# A Minibinder Against a Bacteroidota Endonuclease Domain

The target was an endonuclease domain-containing protein from Bacteroidota, possibly a single domain of it: MKTIIYGMKPTRKTMHLGASPAIFKFAQQLRENPTPAEEILWEHLRDRKMEDVKFRFQHPFRKYVGDFYSQELKFVVELDGHHHEEKLQKFSDEDRTEVLKADGIYILRFSNEDVLFRLSETLVKIKDEVQRLKLDKVKNK

The starting design was a 65-residue minibinder: MKSIVEKAIEEIEELIKELEKEGKPDHKEIIDVLRRMLSFLKENGNEERAKNYLKVIEKIKKRLQ

The two are predicted to dock like this:
């Protein structure tokens, strides 16, 4: 993939797609008190453990926070239940999905139960998607 | 006098011990999950995390019934 350069293109805006200070603060709060499923999955994704890909935990972009985000692959892994219905005053799941797809961000969703009870299967599915996206990146160079 | 963090640690330890005593092969993955939860609480536990962990422990117990 060739990067298009338009004089001055802020890296922070590319990484966070214009996320507001409020979204950054929300991301920080989520990082400070992860759920058990989030901590377990993060242990397997952090430090480039998954196919040498960098993931970021609770990454702010636009009006959302992605649970596990790879900028290199434009790929987010989401744990269902991170956004409860009672937190809809921030954003709806439908708006989030449409915005992310429009930005070319690939989404893979799991339940907390997938991580807690089917961890090996969950990791295989993530690995498969990472491998596919890495191949797509190489082809589009 | 036990904190909620200490109570959560003890509940996880007891559940692991029970599952290991049963020795069922299909419990191996959930034991690994419980051991990771135990490590997280011991390293960085607080009251909020402990409360969330106790809720997950109850879900695990119900699933294993």
């Amino acid at each position: 993939m060739k990067t298009i350069i338009y004089g001055m293109k802020p890296t922070r805006k590319t990484m966070h797609l214009g996320a507001s200070p409020a979204i950054f603060k929300f991301a920080q709060q989520l990082r400070e008190n992860p759920t058990p499923a989030e901590e377990i999955l993060w242990e397997h994704l952090r430090d480039r453990k998954m196919e040498d890909v960098k993931f970021r935990f609770q990454h702010p972009f636009r009006k959302y926070v992605g649970d596990f985000y790879s900028q290199e692959l434009k790929f987010v892994v989401e744990l269902d239940g991170h956004h409860h219905e009672e937190k809809l005053q921030k954003f709806s799941d439908e708006d989030r999905t449409e915005v992310l797809k429009a930005d070319g961000i690939y989404i893979l969703r799991f339940s907390n139960e997938d991580v807690l009870f089917r961890l090996s299967e969950t990791l295989v599915k993530i690995k498969d998607e990472v491998q596919r996206l890495k191949l797509d990146k190489v082809k589009n160079k | 006098m036990k904190s909620i963090v200490e109570k959560a640690i003890e509940e996880i330890e007891e559940l692991i011990k029970e599952l290991e005593k049963e020795g069922k092969p299909d419990h191996k993955e959930i034991i690994d999950v419980l051991r990771r939860m135990l490590s997280f609480l011991k390293e960085n536990g607080n009251e909020e995390r402990a409360k969330n962990y106790l809720k997950v422990i109850e879900k695990i117990k119900k699933r294993l019934q």

The site on the target spanned two stretches of sequence. One comprised loop residues N33 and P34 and helical P36, E39, I40, E43 and H44. The other comprised helical E113, V115, L116, F117, L119 and S120, along with loop residue R118.

Every structure and binding effect described here was computed, and none was measured. In each round, a script mutated the incumbent, the best design so far, and the variant was compared with it. The first incumbent was the starting design, which could not be placed on the target with confidence.

## Binder helices 2 and 3

Round 1 combined E29W and F40N in helix 2. On this prediction, the pair would make binding weaker. One mutation traded an acid for a large aromatic, and the other an aromatic for a small amide. Neither parent nor variant had a reliable binding mode, so no contact could explain the decline.

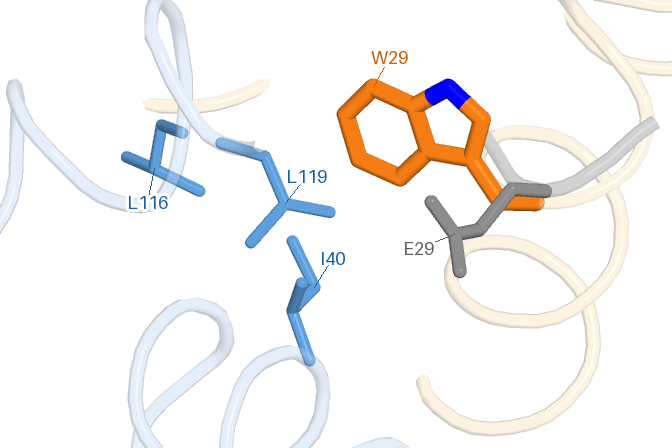
E29W near target I40, L116 and L119, with the old binder laid onto the new pose, the old side chain gray, the new one orange and target residues blue. In every panel, a dashed line is a polar contact in that particular model; the text follows the consensus of the predictions, so the two can differ.

Round 2 checked Y53W, in helix 3, in silico, and it looked like a downgrade. Tryptophan enlarged the ring and removed the tyrosine hydroxyl, but with the placement still uncertain, neither change could be blamed.

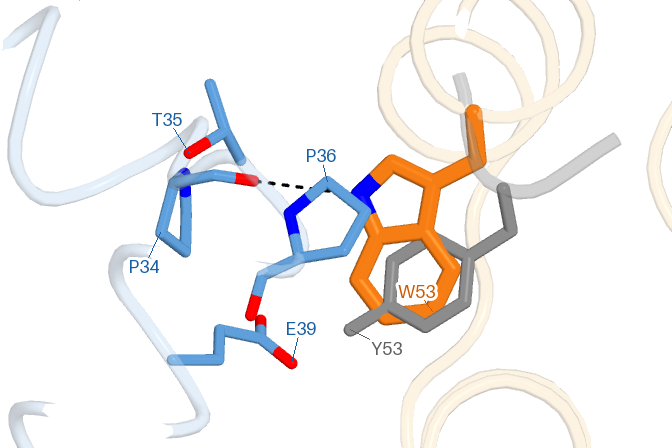
Y53W near target P34, T35, P36 and E39.

In round 3, E29L in helix 2 and R49K in helix 3 were together predicted to impair binding. The first removed a negative charge, while the second kept a positive one on a different group. Again there was no trustworthy complex to interpret.

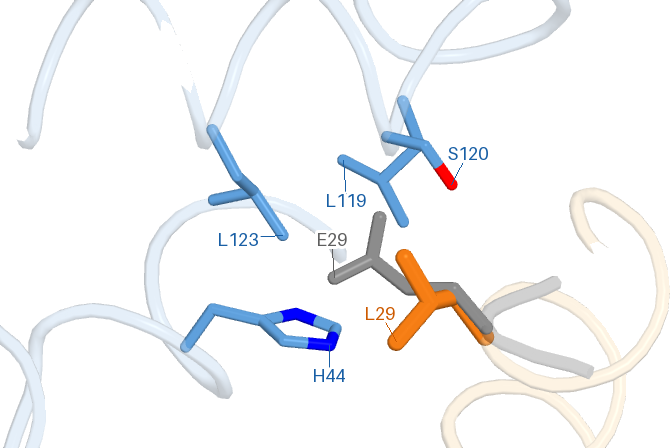
E29L near target H44, L119, S120 and L123, with the old binder laid onto the new pose.

Round 4 made R63L, near the end of helix 3, and the prediction was for weaker binding. Replacing a long cation with a hydrophobic side chain left the binder's position unresolved.

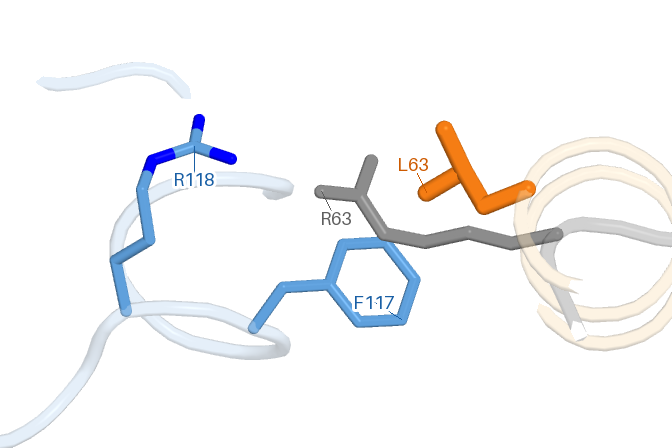
R63L near target F117 and R118.

Round 5 paired R36A in helix 2 with N52R in helix 3, a computed downgrade. In effect, an arginine moved from one helix to the other, with no dependable pose to show why that hurt. The starting design remained the incumbent.

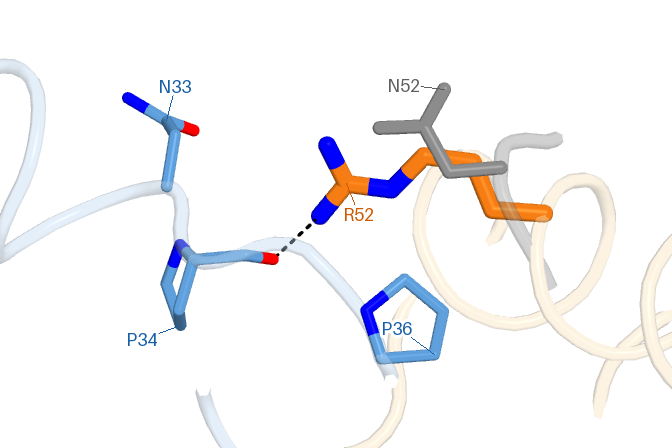
N52R near target N33, P34 and P36.

## Positions 36, 48 and 52

Round 6 introduced R36L in helix 2 and E48R in helix 3, which greatly improved predicted binding. The binder now had a credible place on the target. L36 packed against target I40 and E43, while R48 lay against target N33 and hydrogen-bonded to it.

Leucine plausibly suited I40 and the nonpolar stem of E43, and arginine had the reach and hydrogen-bond donors for a loop asparagine. Neither mutation was made alone, so the credit belonged to the pair. Both were carried forward in the new incumbent.

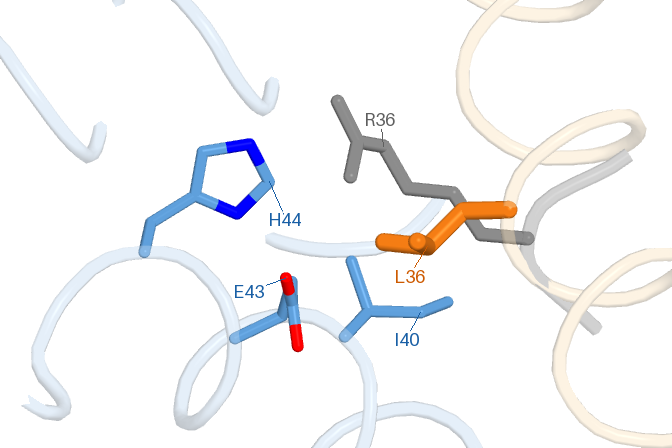
R36L near target I40, E43 and H44.

Round 7 made L36Y and, in helix 3, N52L. On this prediction, binding would be far weaker. Y36 kept contact with target E43 and reached target H44, forming a hydrogen bond there, but left target I40. Position 52 rested on target P36 as either asparagine or leucine. The departure from I40 was the more visible change, although this round could not separate the mutations.

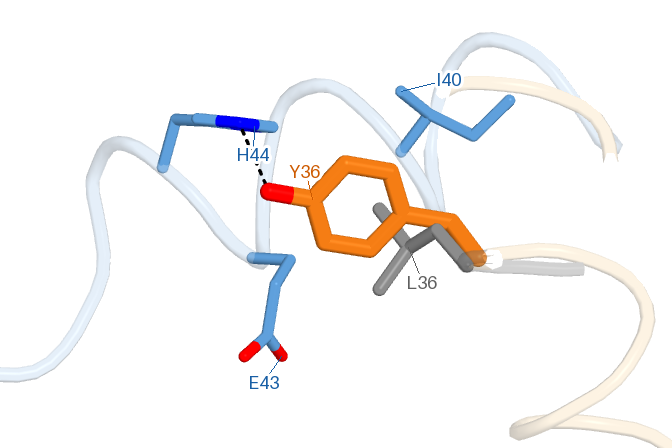
L36Y near target I40, E43 and H44.

## Helix 2 and the two stretches of the site

Round 8 checked I30S in silico, and it looked like a wash. I30 had packed against target F117, whereas the small, polar serine made no consistent contact. This suggested that the I30 contact was dispensable, perhaps because helix 3 also covered F117. The incumbent kept isoleucine.

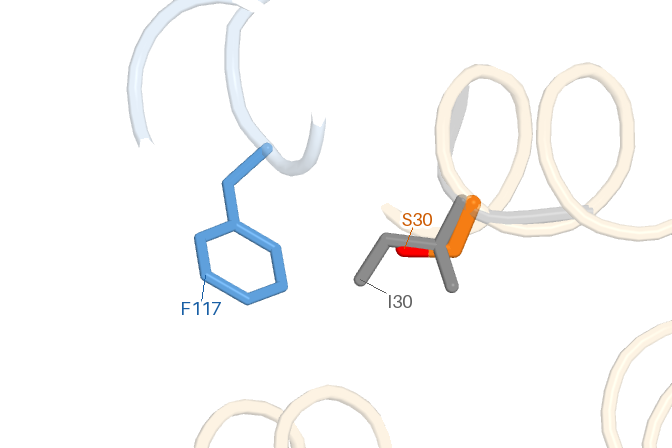
I30S near target F117.

Introduced alone in round 9, E29W severely impaired modelled binding. E29 had lain against target S120 and hydrogen-bonded to it, engaging the backbone of both L119 and S120. Tryptophan instead settled on target L116 and F117, and the distant bond from binder R48 to target N33 disappeared too. A carboxylate is well suited to accepting hydrogen bonds from backbone amides and serine hydroxyls. An indole cannot fill that role, and its new hydrophobic contacts apparently did not compensate.

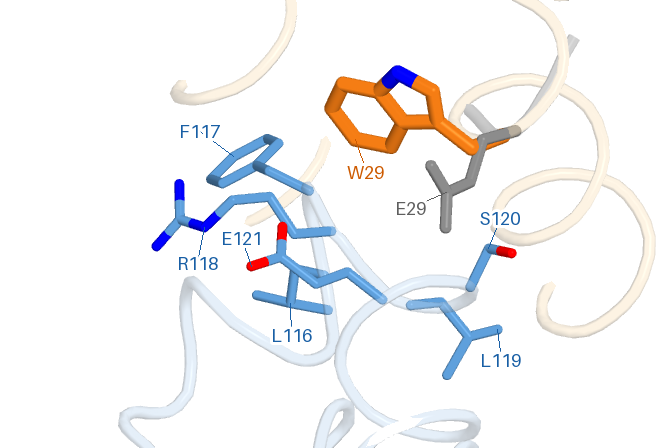
E29W near target L116, F117, L119 and S120.

Round 10 tested L36Y by itself, and the prediction was for much weaker binding. As before, tyrosine left target I40, packed on target E43 and H44, and hydrogen-bonded to H44. Binder M37 also lost I40, while binder F40 gained it and binder V33 met target L116.

This mutation was therefore enough for a loss like that of round 7, which left the effect of N52L unknown. The larger ring probably disturbed the fit around I40, at a cost that its hydrogen bond could not repay.

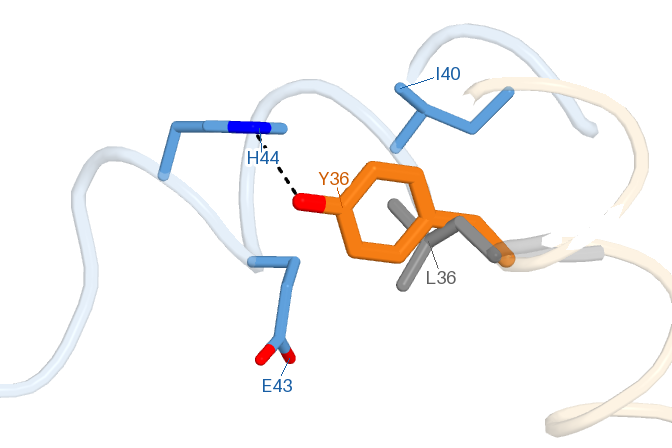
L36Y near target I40, E43 and H44.

## The surface around target F117

Round 11 combined K59I and I60D in helix 3, and the pair looked like a major downgrade in silico. Both positions still touched target F117, but the salt bridge from K59 to target E113 was gone. Elsewhere, binder M37 left target I40 and binder V33 met target L119. Losing the ion pair could have hurt, as could pressing a charged, helix-unfriendly aspartate against an aromatic ring. Their shares could not be separated.

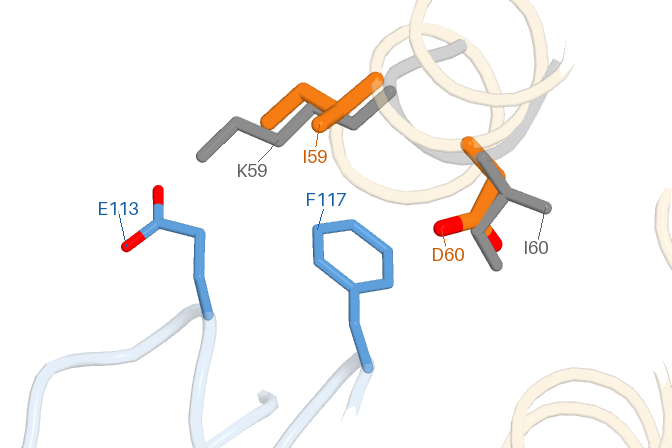
K59I and I60D near target E113 and F117.

In round 12, E29W together with R63L sharply impaired predicted binding. This time W29 lay against target L119 and S120 and hydrogen-bonded to S120, but it again lacked the glutamate's backbone bonds. L63 preserved the packing on target F117 while removing a positive charge from beside target R118. Once more, binder M37 lost target I40 and binder V33 gained target L119.

Any relief of charge repulsion was too little to rescue the variant. Since E29W alone had already done great damage, the round said little about R63L.

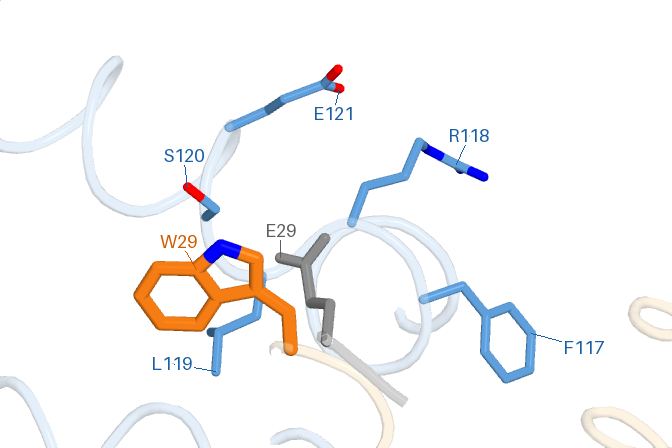
E29W near target F117, R118, L119 and S120.

## Positions 37 and 30

Round 13 made M37L in helix 2. On this prediction, the mutation would make binding stronger. Both side chains packed against target I40, and the only other change was that binder E29 stopped packing on target S120, though it still hydrogen-bonded there. The contacts thus did not explain the gain. Leucine, branched and less flexible than methionine, may have fitted more snugly or given up less freedom on binding. This variant became the incumbent.

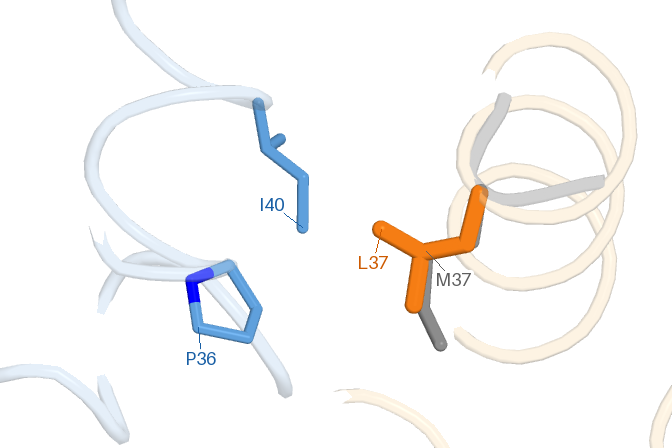
M37L near target P36 and I40.

Round 14 checked I30S on this new background, and the computed result was roughly a tie. Serine again gave up the contact with target F117, strengthening the inference that position 30 contributed little. The mutation was not kept.

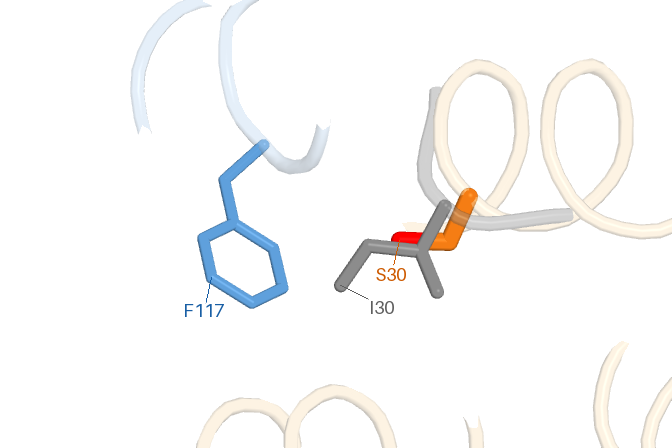
I30S near target F117.

## The ends of helix 3

In round 15, R48Y and R49L at the start of helix 3 were predicted to impair binding severely. Tyrosine lay against target N33, as R48 did in the incumbent. R49, however, had formed a salt bridge with target E39, and leucine only grazed E39 and target P34. The missing ion pair was a likely cause, but the variant also lost the charge at position 48, so neither mutation could take sole blame.

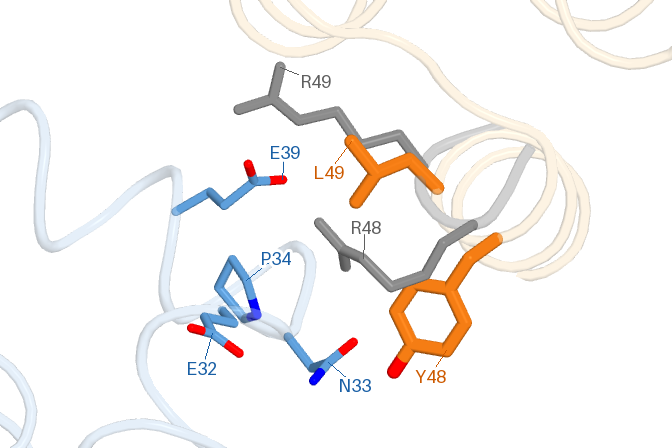
R48Y and R49L near target E32, N33, P34 and E39.

Round 16 placed E47P and L64F at opposite ends of helix 3, with essentially no difference in predicted binding. Position 47 had no lasting target contact before or after, and proline is often tolerated in a helix's first turn. F64 reached target F117, which L64 had not, yet the pair brought no net benefit. Neither mutation was retained.

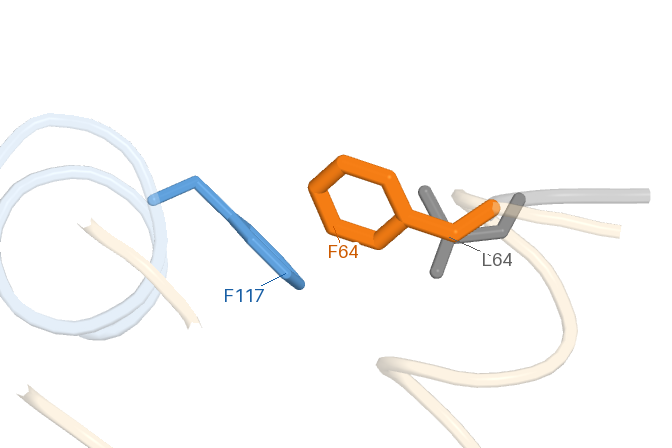
L64F near target F117.

## Positions 29 and 37

Round 17 checked E29D with L37K in silico, and the combination looked like a large downgrade. The shorter aspartate kept the hydrogen bonds to target S120 and the L119 backbone, added one to the S120 backbone, and packed against both residues. K37 still touched target I40 and also hydrogen-bonded to the backbone of target P36. Elsewhere, binder V33 gained target L119, but binder Y53 lost its packing on target E39 and binder K59 its packing on target F117.

Lysine may have brought charge into a hydrophobic patch, or the shorter acid may have pulled the binder out of position. Either way, extra hydrogen bonds did not guarantee a better design.

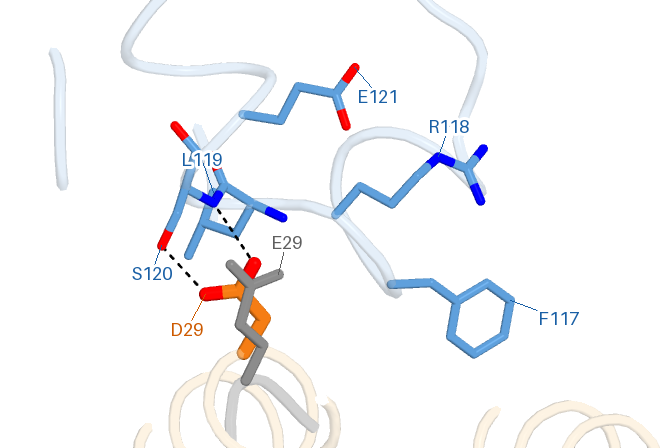
E29D near target F117, R118, L119 and S120.

## The whole interface

The best design came from round 13 and carried R36L, M37L and E48R: MKSIVEKAIEEIEELIKELEKEGKPDHKEIIDVLRLLLSFLKENGNERRAKNYLKVIEKIKKRLQ

Its interface was modelled with confidence, and its predicted binding was far better than that of the starting design.

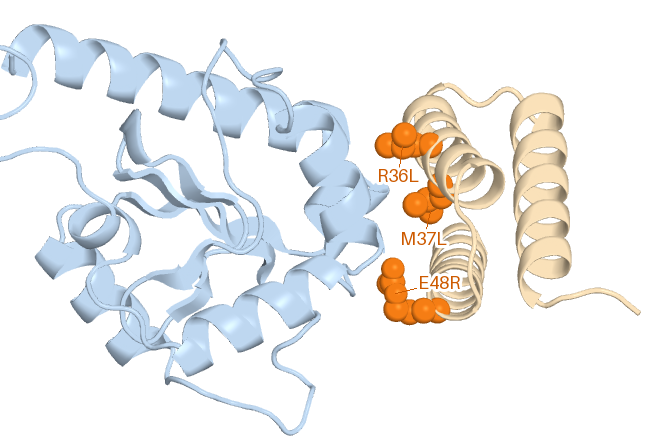
The final complex, with the target pale blue, the binder pale orange and the side chains that differ from the start shown as orange spheres.

On helix 2, the predictions favored compact hydrophobic side chains against target I40, with leucine ahead of tyrosine at position 36 and ahead of methionine at 37. They favored glutamate at 29, hydrogen-bonded to target S120 and the L119 backbone. Position 30 tolerated serine, while binder F40, which lay against target E39, was never changed alone.

On helix 3, the favored design had arginines at 48, against target N33, and at 49, paired with target E39. Binder Y53 hydrogen-bonded to E39 and joined N52 and V56 on target P36, with V56 also reaching target L116. Binder K59, I60 and R63 covered target F117, although R63 remained near the like charge of target R118. Support for these helix 3 choices came mostly from paired mutations and modelled contacts.

The clearest things to avoid, on these predictions, were tryptophan at 29 and tyrosine at 36. Paired mutations also argued, less specifically, against putting charge at 37 or 60 and against removing the positive charges at 48, 49 and 59.